Mutating a minibinder against a DUF234 domain-containing protein

The target, a DUF234 domain-containing protein from Gammaproteobacteria: MKSGILHALEKSLDRIYNNYPVENEIDFQSVLFGELYKQFPDAIIRFEHRLKSDYQSYARRGSITKNRKSRVDLHLSYASQTIVVELKYFKGSSLEERTDMLADIAKVERIVEAKEANEGFCIHLVKEGIISRLPSEIETKKYEMKVGRWDYNFEIKGIYEVNSTKALCGRSFIVHHIK

The starting design, a 63-residue minibinder: MDYKIELEVKNGKAIARMITGKNKKGEIEYFLQDIIAKGKVGPLNLLTKETYDKVFKVLKQQQ

Predicted structure:
């Protein structure tokens, strides 16, 4: 059964696809907030919400991550339901950007697994180059890799289809729903 | 802290407020606050000025 928050999120994204020239991540976050408030004003929406634990998927090479509480771009709550949203606006199609997309999925999986949220979404606004370099499906896999300055260490436990929807801004949305 | 409501947008019984306040150093801080029906009040959500300005524009356009 689709919750009111899920319906509002889907409707909000559809309106953004067709109506908003999003130029960066702050634009995207702000417009998504505005649409969510319009579509589901009864939800409490938090920007840059700090969680109770560290769900980090990568660190700068040589850094020691010291149990820092993770943040999510948007946190939605209504009654006893909580939903976290991670957003990315990709300027290019580098290996780092593609790896960041996967790292977001893993981060949200851990948040839901820990029950800090009931569900989560990764919403990535991407160029064609990223789409053409992704498989049709993201599979269960452990990643341990060095890309640029970053050491990535994470596991994706679910399986996700990689589908995209074109937006007005000349980019596409890829949405992954984590339950 | 001295709070000022700069914008208040209603949607049914829900209210979104854009708020500024001065901290003890005299610096201006920028907040969003959601108030929903039946008196449930969200916390003051501290924003960067850049995010505040964009959210402000989005909410103002809904009036």
């Amino acid at each position: 059964m689709k919750s009111g928050i899920l319906h509002a999120l889907e409707k909000s994204l559809d309106r953004i696809y067709n109506n908003y020239p999003v130029e960066n991540e702050i634009d995207f976050q702000s417009v998504l907030f505005g649409e969510l408030y319009k579509q589901f004003p009864d939800a409490i929406i938090r920007f840059e919400h700090r969680l109770k634990s560290d769900y980090q998927s990568y660190a700068r090479r040589g850094s020691i991550t010291k149990n820092r509480k993770s943040r999510v771009d948007l946190h939605l709550s209504y009654a006893s339901q909580t939903i976290v949203v991670e957003l990315k606006y990709f300027k290019g199609s580098s290996l780092e950007e593609r790896t960041d997309m996967l790292a977001d999925i893993a981060k949200v999986e851990r948040i839901v697994e820990a029950k800090e949220a009931n569900e989560g979404f990764c919403i990535h606004l991407v160029k064609e180059g990223i789409i053409s370099r992704l498989p049709s499906e993201i599979e269960t896999k452990k990643y341990e890799m060095k890309v640029g300055r970053w050491d990535y260490n994470f596991e994706i436990k679910g399986i996700y289809e990689v589908n995209s929807t074109k937006a007005l801004c000349g980019r596409s949305f890829i949405v992954h729903h984590i339950k | 802290m001295d709070y000022k409501i700069e914008l208040e947008v209603k949607n049914g019984k829900a209210i979104a407020r854009m708020i500024t306040g001065k901290n003890k150093k005299g610096e201006i801080e920028y907040f969003l606050q959601d108030i929903i029906a039946k008196g449930k009040v969200g916390p003051l959500n501290l924003l960067t000025k850049e995010t505040y300005d964009k959210v402000f524009k989005v909410l103002k356009q809904q009036q």

The site on the target includes a helical stretch from I26 to K38, a loop from P41 to A43, and a strand from I44 to F47. The binder meets it with three strands, loops and a helix. All structures and outcomes here come from computation, not experiment. Each mutant is made from the best design so far, called the baseline, and compared with it.

Mutant 1. The binder's G42 sits in a loop and only grazes target I44. What do you predict G42V does to target engagement? Result: probably much weaker engagement, so the baseline stays. The mutant has no reliably modelled pose. So little contact cannot explain this, but glycine allows backbone angles that branched valine resists, and the loop may need them.

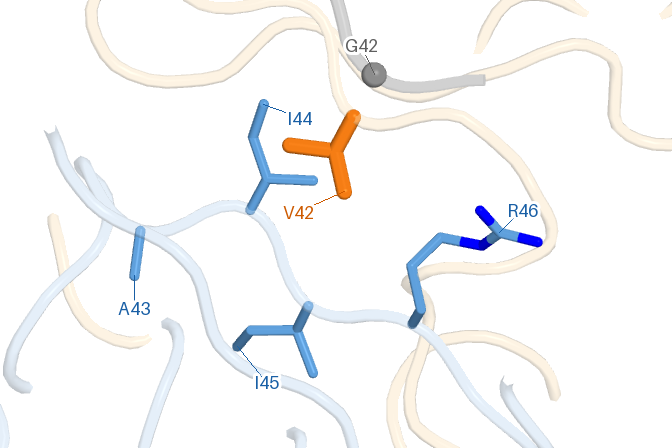
G42V laid onto the baseline's pose near target A43 to R46, with the old side chain in gray, the new one in orange and target residues in blue. Here and below, any dashes link polar atoms that lie close in one sampled model; a bond that most other predictions lack is treated as absent in the text.

Mutant 2. Next in that loop, P43 rests against target R46. True or false: is P43A expected to favor binding? Result: false; it is predicted to disfavor binding strongly and is dropped. Again, no dependable pose emerges. Proline's ring probably both supplies a packing surface and stiffens the loop.

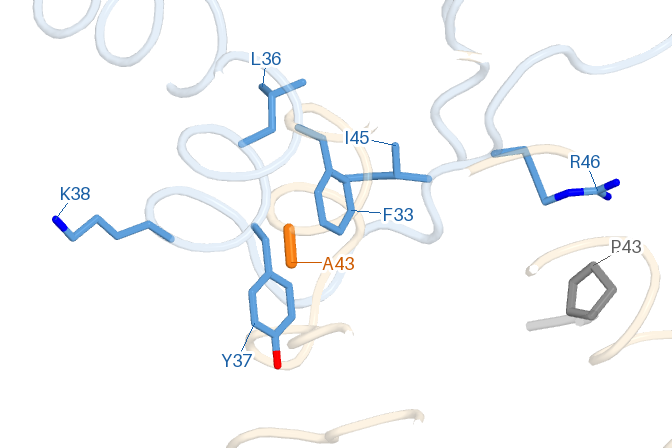
P43A laid onto the baseline's pose, with target residues including F33, I45 and R46.

Mutant 3. The binder's loop residue I36 packs against target D42. Would you categorise I36T as affinity-enhancing, affinity-reducing or neutral? Result: predicted to be affinity-enhancing, and it becomes the baseline. T36 touches both D42 and I44, and the backbone of binder N11 gains a hydrogen bond to target Y37. Threonine keeps a branched shape while adding polarity, which may suit an acidic neighbor.

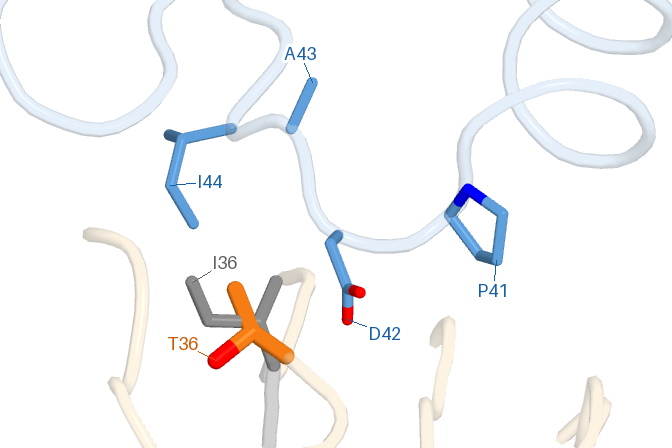
I36T beside target P41, D42, A43 and I44.

Mutant 4. In the binder's helix, L59 lies against target F33 and Y37. Would L59A be expected to bind better or worse than the baseline? Result: far worse in the prediction, so leucine stays. The mutant cannot be placed on the target with confidence. Alanine's lone methyl group likely leaves a gap beside the two aromatic rings.

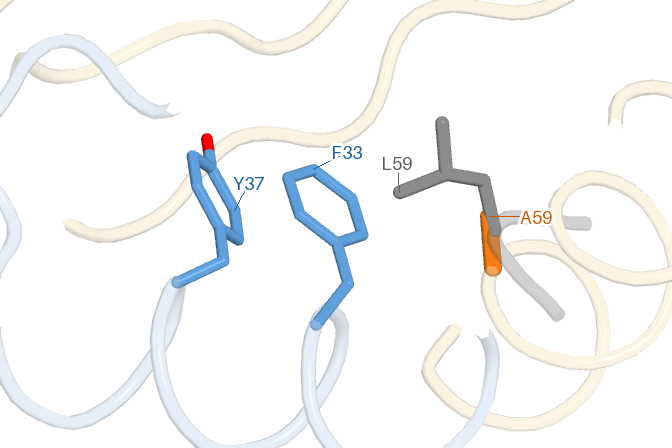
L59A with target F33 and Y37.

Mutant 5. Its helix neighbor V58 contacts target S30 and V31. Would you call V58S a stronger or weaker binder? Result: a much weaker one, as modelled, and it is discarded. S58 hydrogen-bonds to target R15 and the backbone of S30, while binder K57 reaches target Y20 and binder Q61 bonds to R15. These polar gains apparently cannot replace valine's close nonpolar fit.

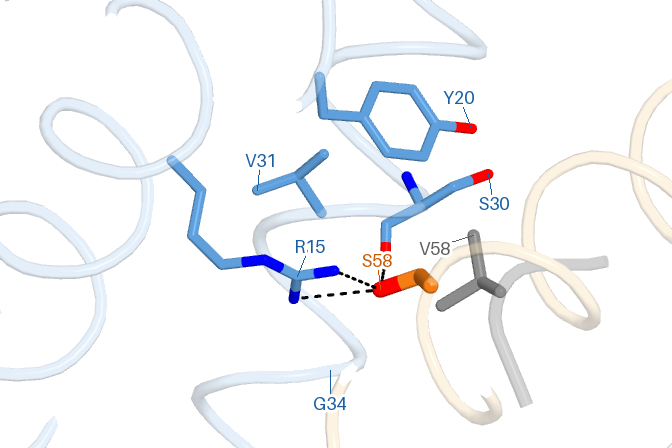
V58S among target R15, Y20, S30, V31 and G34.

Mutant 6. The binder's loop residue A37 hydrogen-bonds through its backbone to target D42. Does A37L damage the interface? Result: yes, predicted binding suffers, and the baseline stands. L37 keeps the bond and adds packing on D42, but binder N11 loses its backbone bond to target Y37. A bulky nonpolar group may sit poorly against the acidic loop.

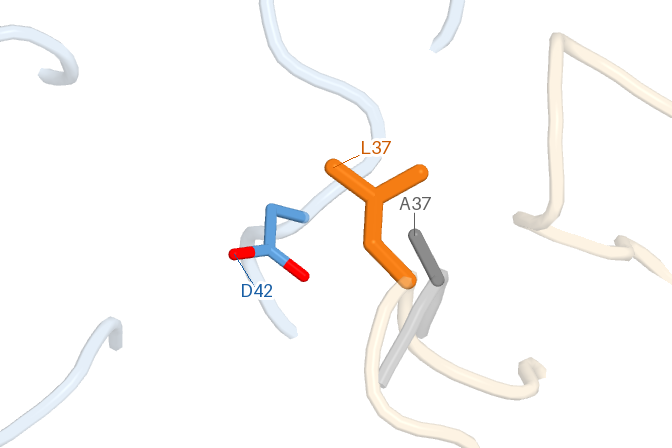
A37L next to target D42.

Mutant 7. Back in the helix, L59 packs on target F33 and Y37. What do you predict L59V does to engagement? Result: probably weaker engagement, so it is not kept. V59 only brushes F33 and no longer packs on Y37, and N11's backbone bond to Y37 disappears. Valine costs less than alanine did, but both results suggest that this position needs leucine's reach.

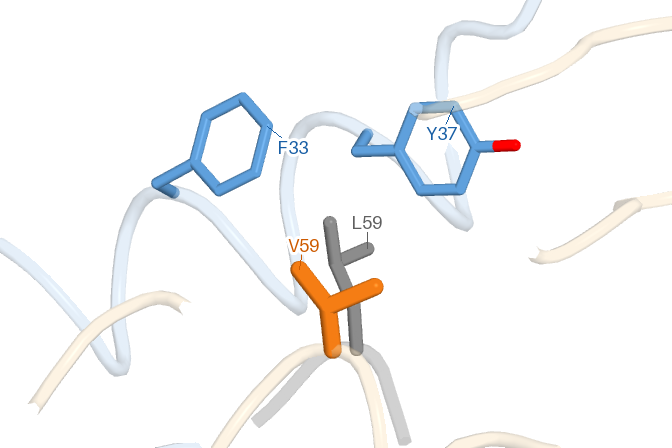
L59V with target F33 and Y37.

Mutant 8. The binder's K40, in a loop, makes only glancing contact with target I44. True or false: is K40R expected to favor binding? Result: false; predicted binding is about the same, and lysine stays. R40 does settle against I44, but exchanging one long, positive side chain for another seems to matter little here.

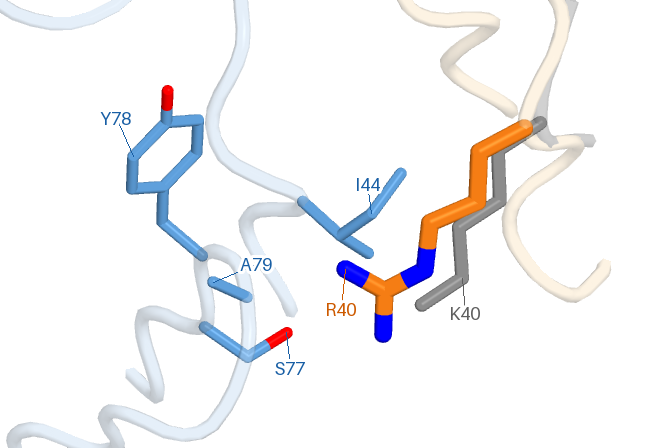
K40R near target I44, S77, Y78 and A79.

Mutant 9. Consider again the helix residue V58, which rests on target S30 and V31. Is V58Y affinity-enhancing, affinity-reducing or neutral? Result: computed to be strongly affinity-reducing, and it is set aside. Y58 contacts target Y20, V31 and G34 and hydrogen-bonds to E35. Binder Q62 trades its bond to the G34 backbone for one to target K38. The ring may crowd the two helices; taken with serine, this suggests a spot suited to a compact nonpolar residue.

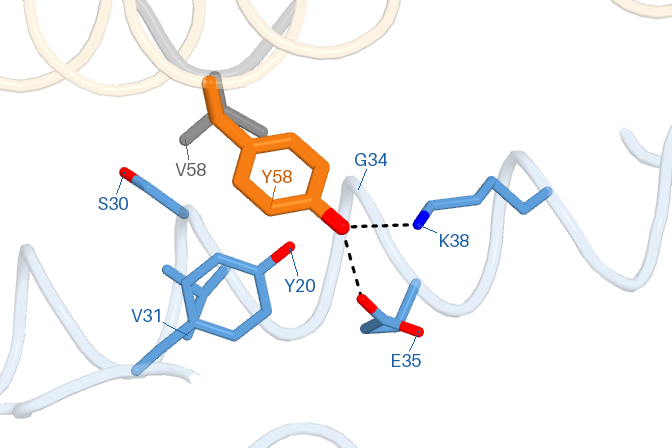
V58Y among target Y20, S30, V31, G34, E35 and K38.

Mutant 10. Near the end of the binder's helix, Q61 has no lasting contact with the target. Would Q61L be expected to bind better or worse? Result: better in the prediction, and it joins I36T in the baseline. L61 only skims target Y20, while binder K57 now packs against that ring. Such light contact explains little, though leucine may steady the helix or extend its nonpolar face.

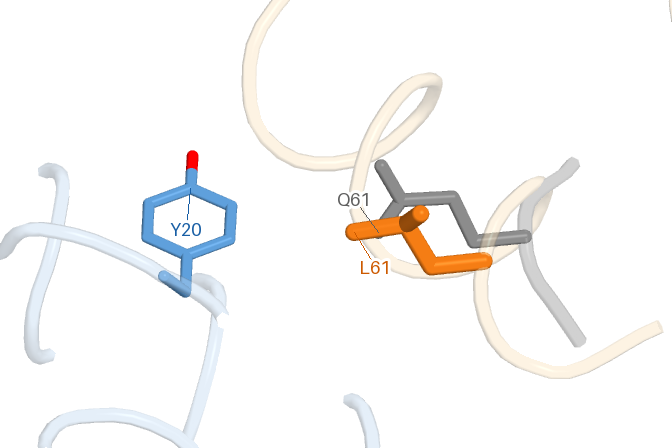
Q61L near target Y20.

Mutant 11. In the binder's first strand, N11 packs on target Y37, bonds to it through its own backbone, and hydrogen-bonds to the backbone of Y37 and K38. Would you call N11V a stronger or weaker binder? Result: much weaker, as modelled, so asparagine stays. V11 packs on Y37 and K38 but makes none of those bonds. Binder V9 and A14 also lose backbone bonds to Y37, although I15 gains one. Asparagine's amide probably anchors the end of the target helix, which valine cannot do.

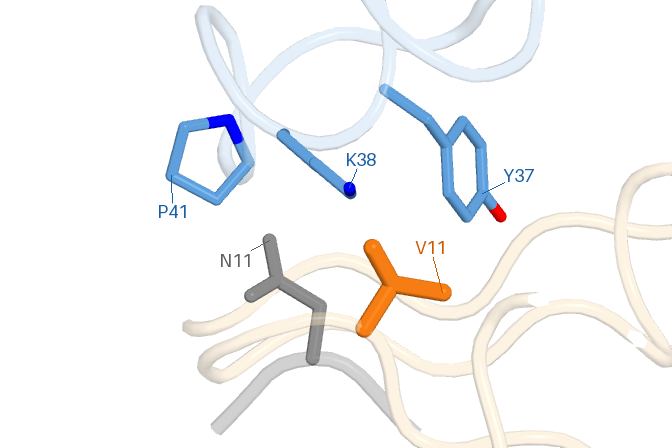
N11V with target Y37, K38 and P41.

Mutant 12. In the second strand, A16 lies against target Y37 and bonds to it through its backbone. Does A16K damage the interface? Result: yes, predicted binding suffers badly, and the baseline is unchanged. K16 packs on F33 and Y37, but its backbone bond is gone. Binder N11 loses its bond to target K38, and binder A37 shifts from target P41 to D42. A long, charged side chain likely fits poorly in this close aromatic space.

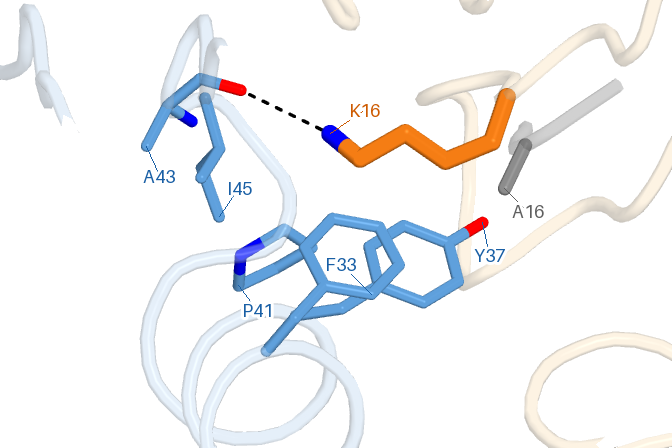
A16K among target F33, Y37, P41, A43 and I45.

Mutant 13. The binder's helix residue E50 touches target I26. What do you predict E50Q does to engagement? Result: probably no real change, and glutamate stays. Q50 touches I26 too, suggesting that the contact depends on their shared shape more than on charge.

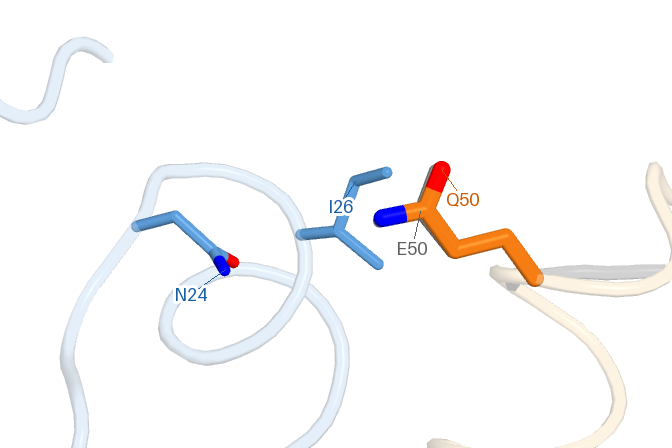
E50Q near target N24 and I26.

Mutant 14. In the third strand, D34 packs on target I44 and hydrogen-bonds to the backbone of I45. True or false: is D34Q expected to favor binding? Result: true, according to the prediction, and the baseline now carries it. Q34 keeps both contacts and adds a bond to the backbone of A43. The backbones of binder I15 and K38 gain bonds to target Y37 and D42, respectively, though binder N45 stops packing on F47. Glutamine's longer amide can both donate and accept hydrogen bonds, which likely suits this exposed target backbone.

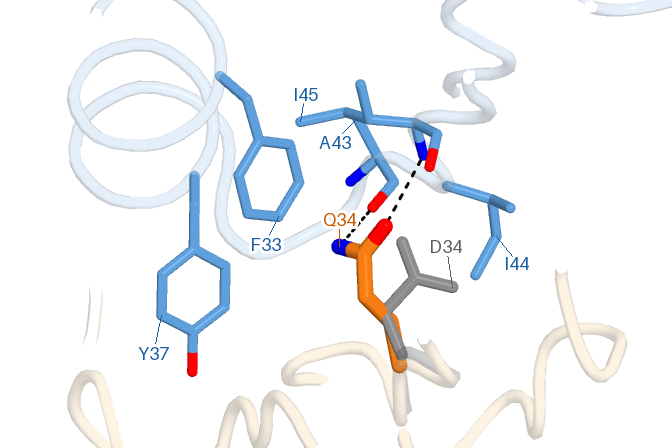
D34Q with target F33, Y37, A43, I44 and I45.

Mutant 15. In this baseline, the binder's A37 packs on target P41, and their backbones share a hydrogen bond. Is A37S affinity-enhancing, affinity-reducing or neutral? Result: predicted to be roughly neutral, so alanine stays. S37 bonds to D42 through both backbone and side chain, but binder N11, I15 and K38 each lose a backbone bond to the target. Gains and losses may cancel, with small serine tolerated better than leucine was.

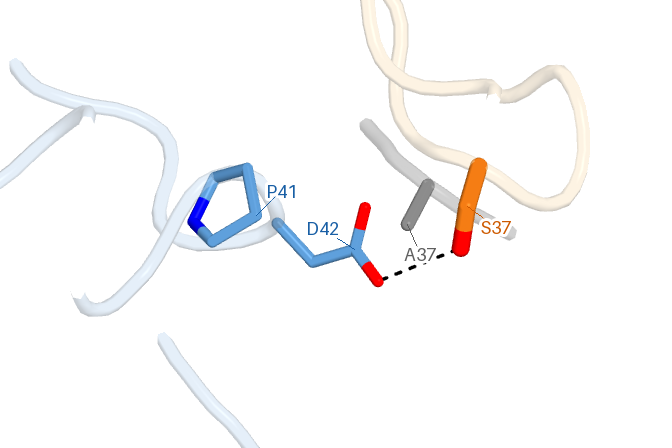
A37S beside target P41 and D42.

Mutant 16. The binder's loop residue K38 packs on target D42 and bonds to it through its backbone. Would K38L be expected to bind better or worse? Result: neither; the prediction is about the same, and the baseline holds. L38 keeps the packing without the bond, and binder N45 regains contact with target F47. Lysine's charge seems to contribute little, despite the nearby acid.

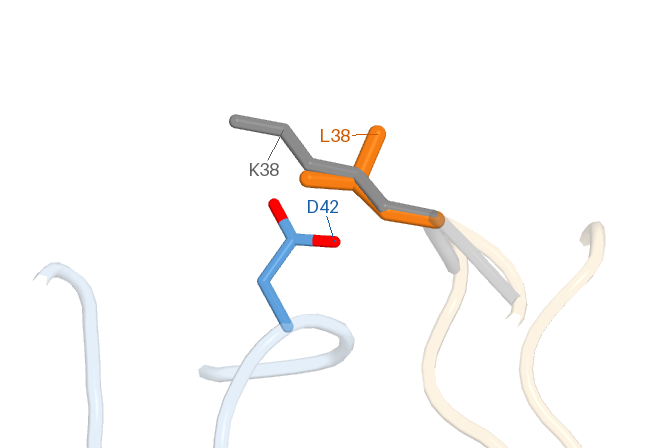
K38L next to target D42.

The best design combines I36T, Q61L and D34Q. It has a confidently modelled interface and is predicted to bind far better than the start.

Its sequence: MDYKIELEVKNGKAIARMITGKNKKGEIEYFLQQITAKGKVGPLNLLTKETYDKVFKVLKLQQ

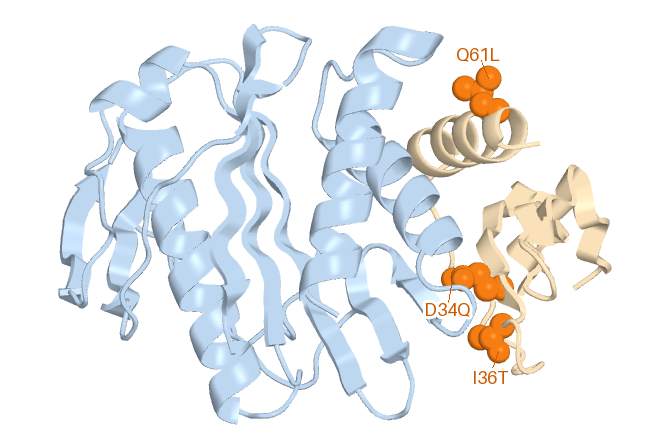
The final complex, with the target in pale blue, the binder in pale orange and the side chains that differ from the start as orange spheres.

What does this target want from a binder? The predictions favor close nonpolar packing on its helix: leucine at binder position 59 against F33 and Y37, compact valine at 58 against S30 and V31, and small alanine at 16 beside Y37. They favor amides where target backbone is available, with N11 bonding to Y37 and K38, and Q34 to A43 and I45. Binder L32, V55 and L47 also cover F47, and K54 forms a salt bridge with D27, though these positions are untested.

In the binder's loop, the predictions favor threonine at 36, a small residue at 37, and keeping G42 and P43. Leucine is preferred to glutamine at 61, while positions 38, 40 and 50 tolerate the substitutions tried. The changes to avoid are shortening L59, making position 58 polar or bulky, putting a long charged residue at 16, and removing N11's amide. Extra contacts alone are a poor guide, since several mutants gain them and still fall in predicted binding.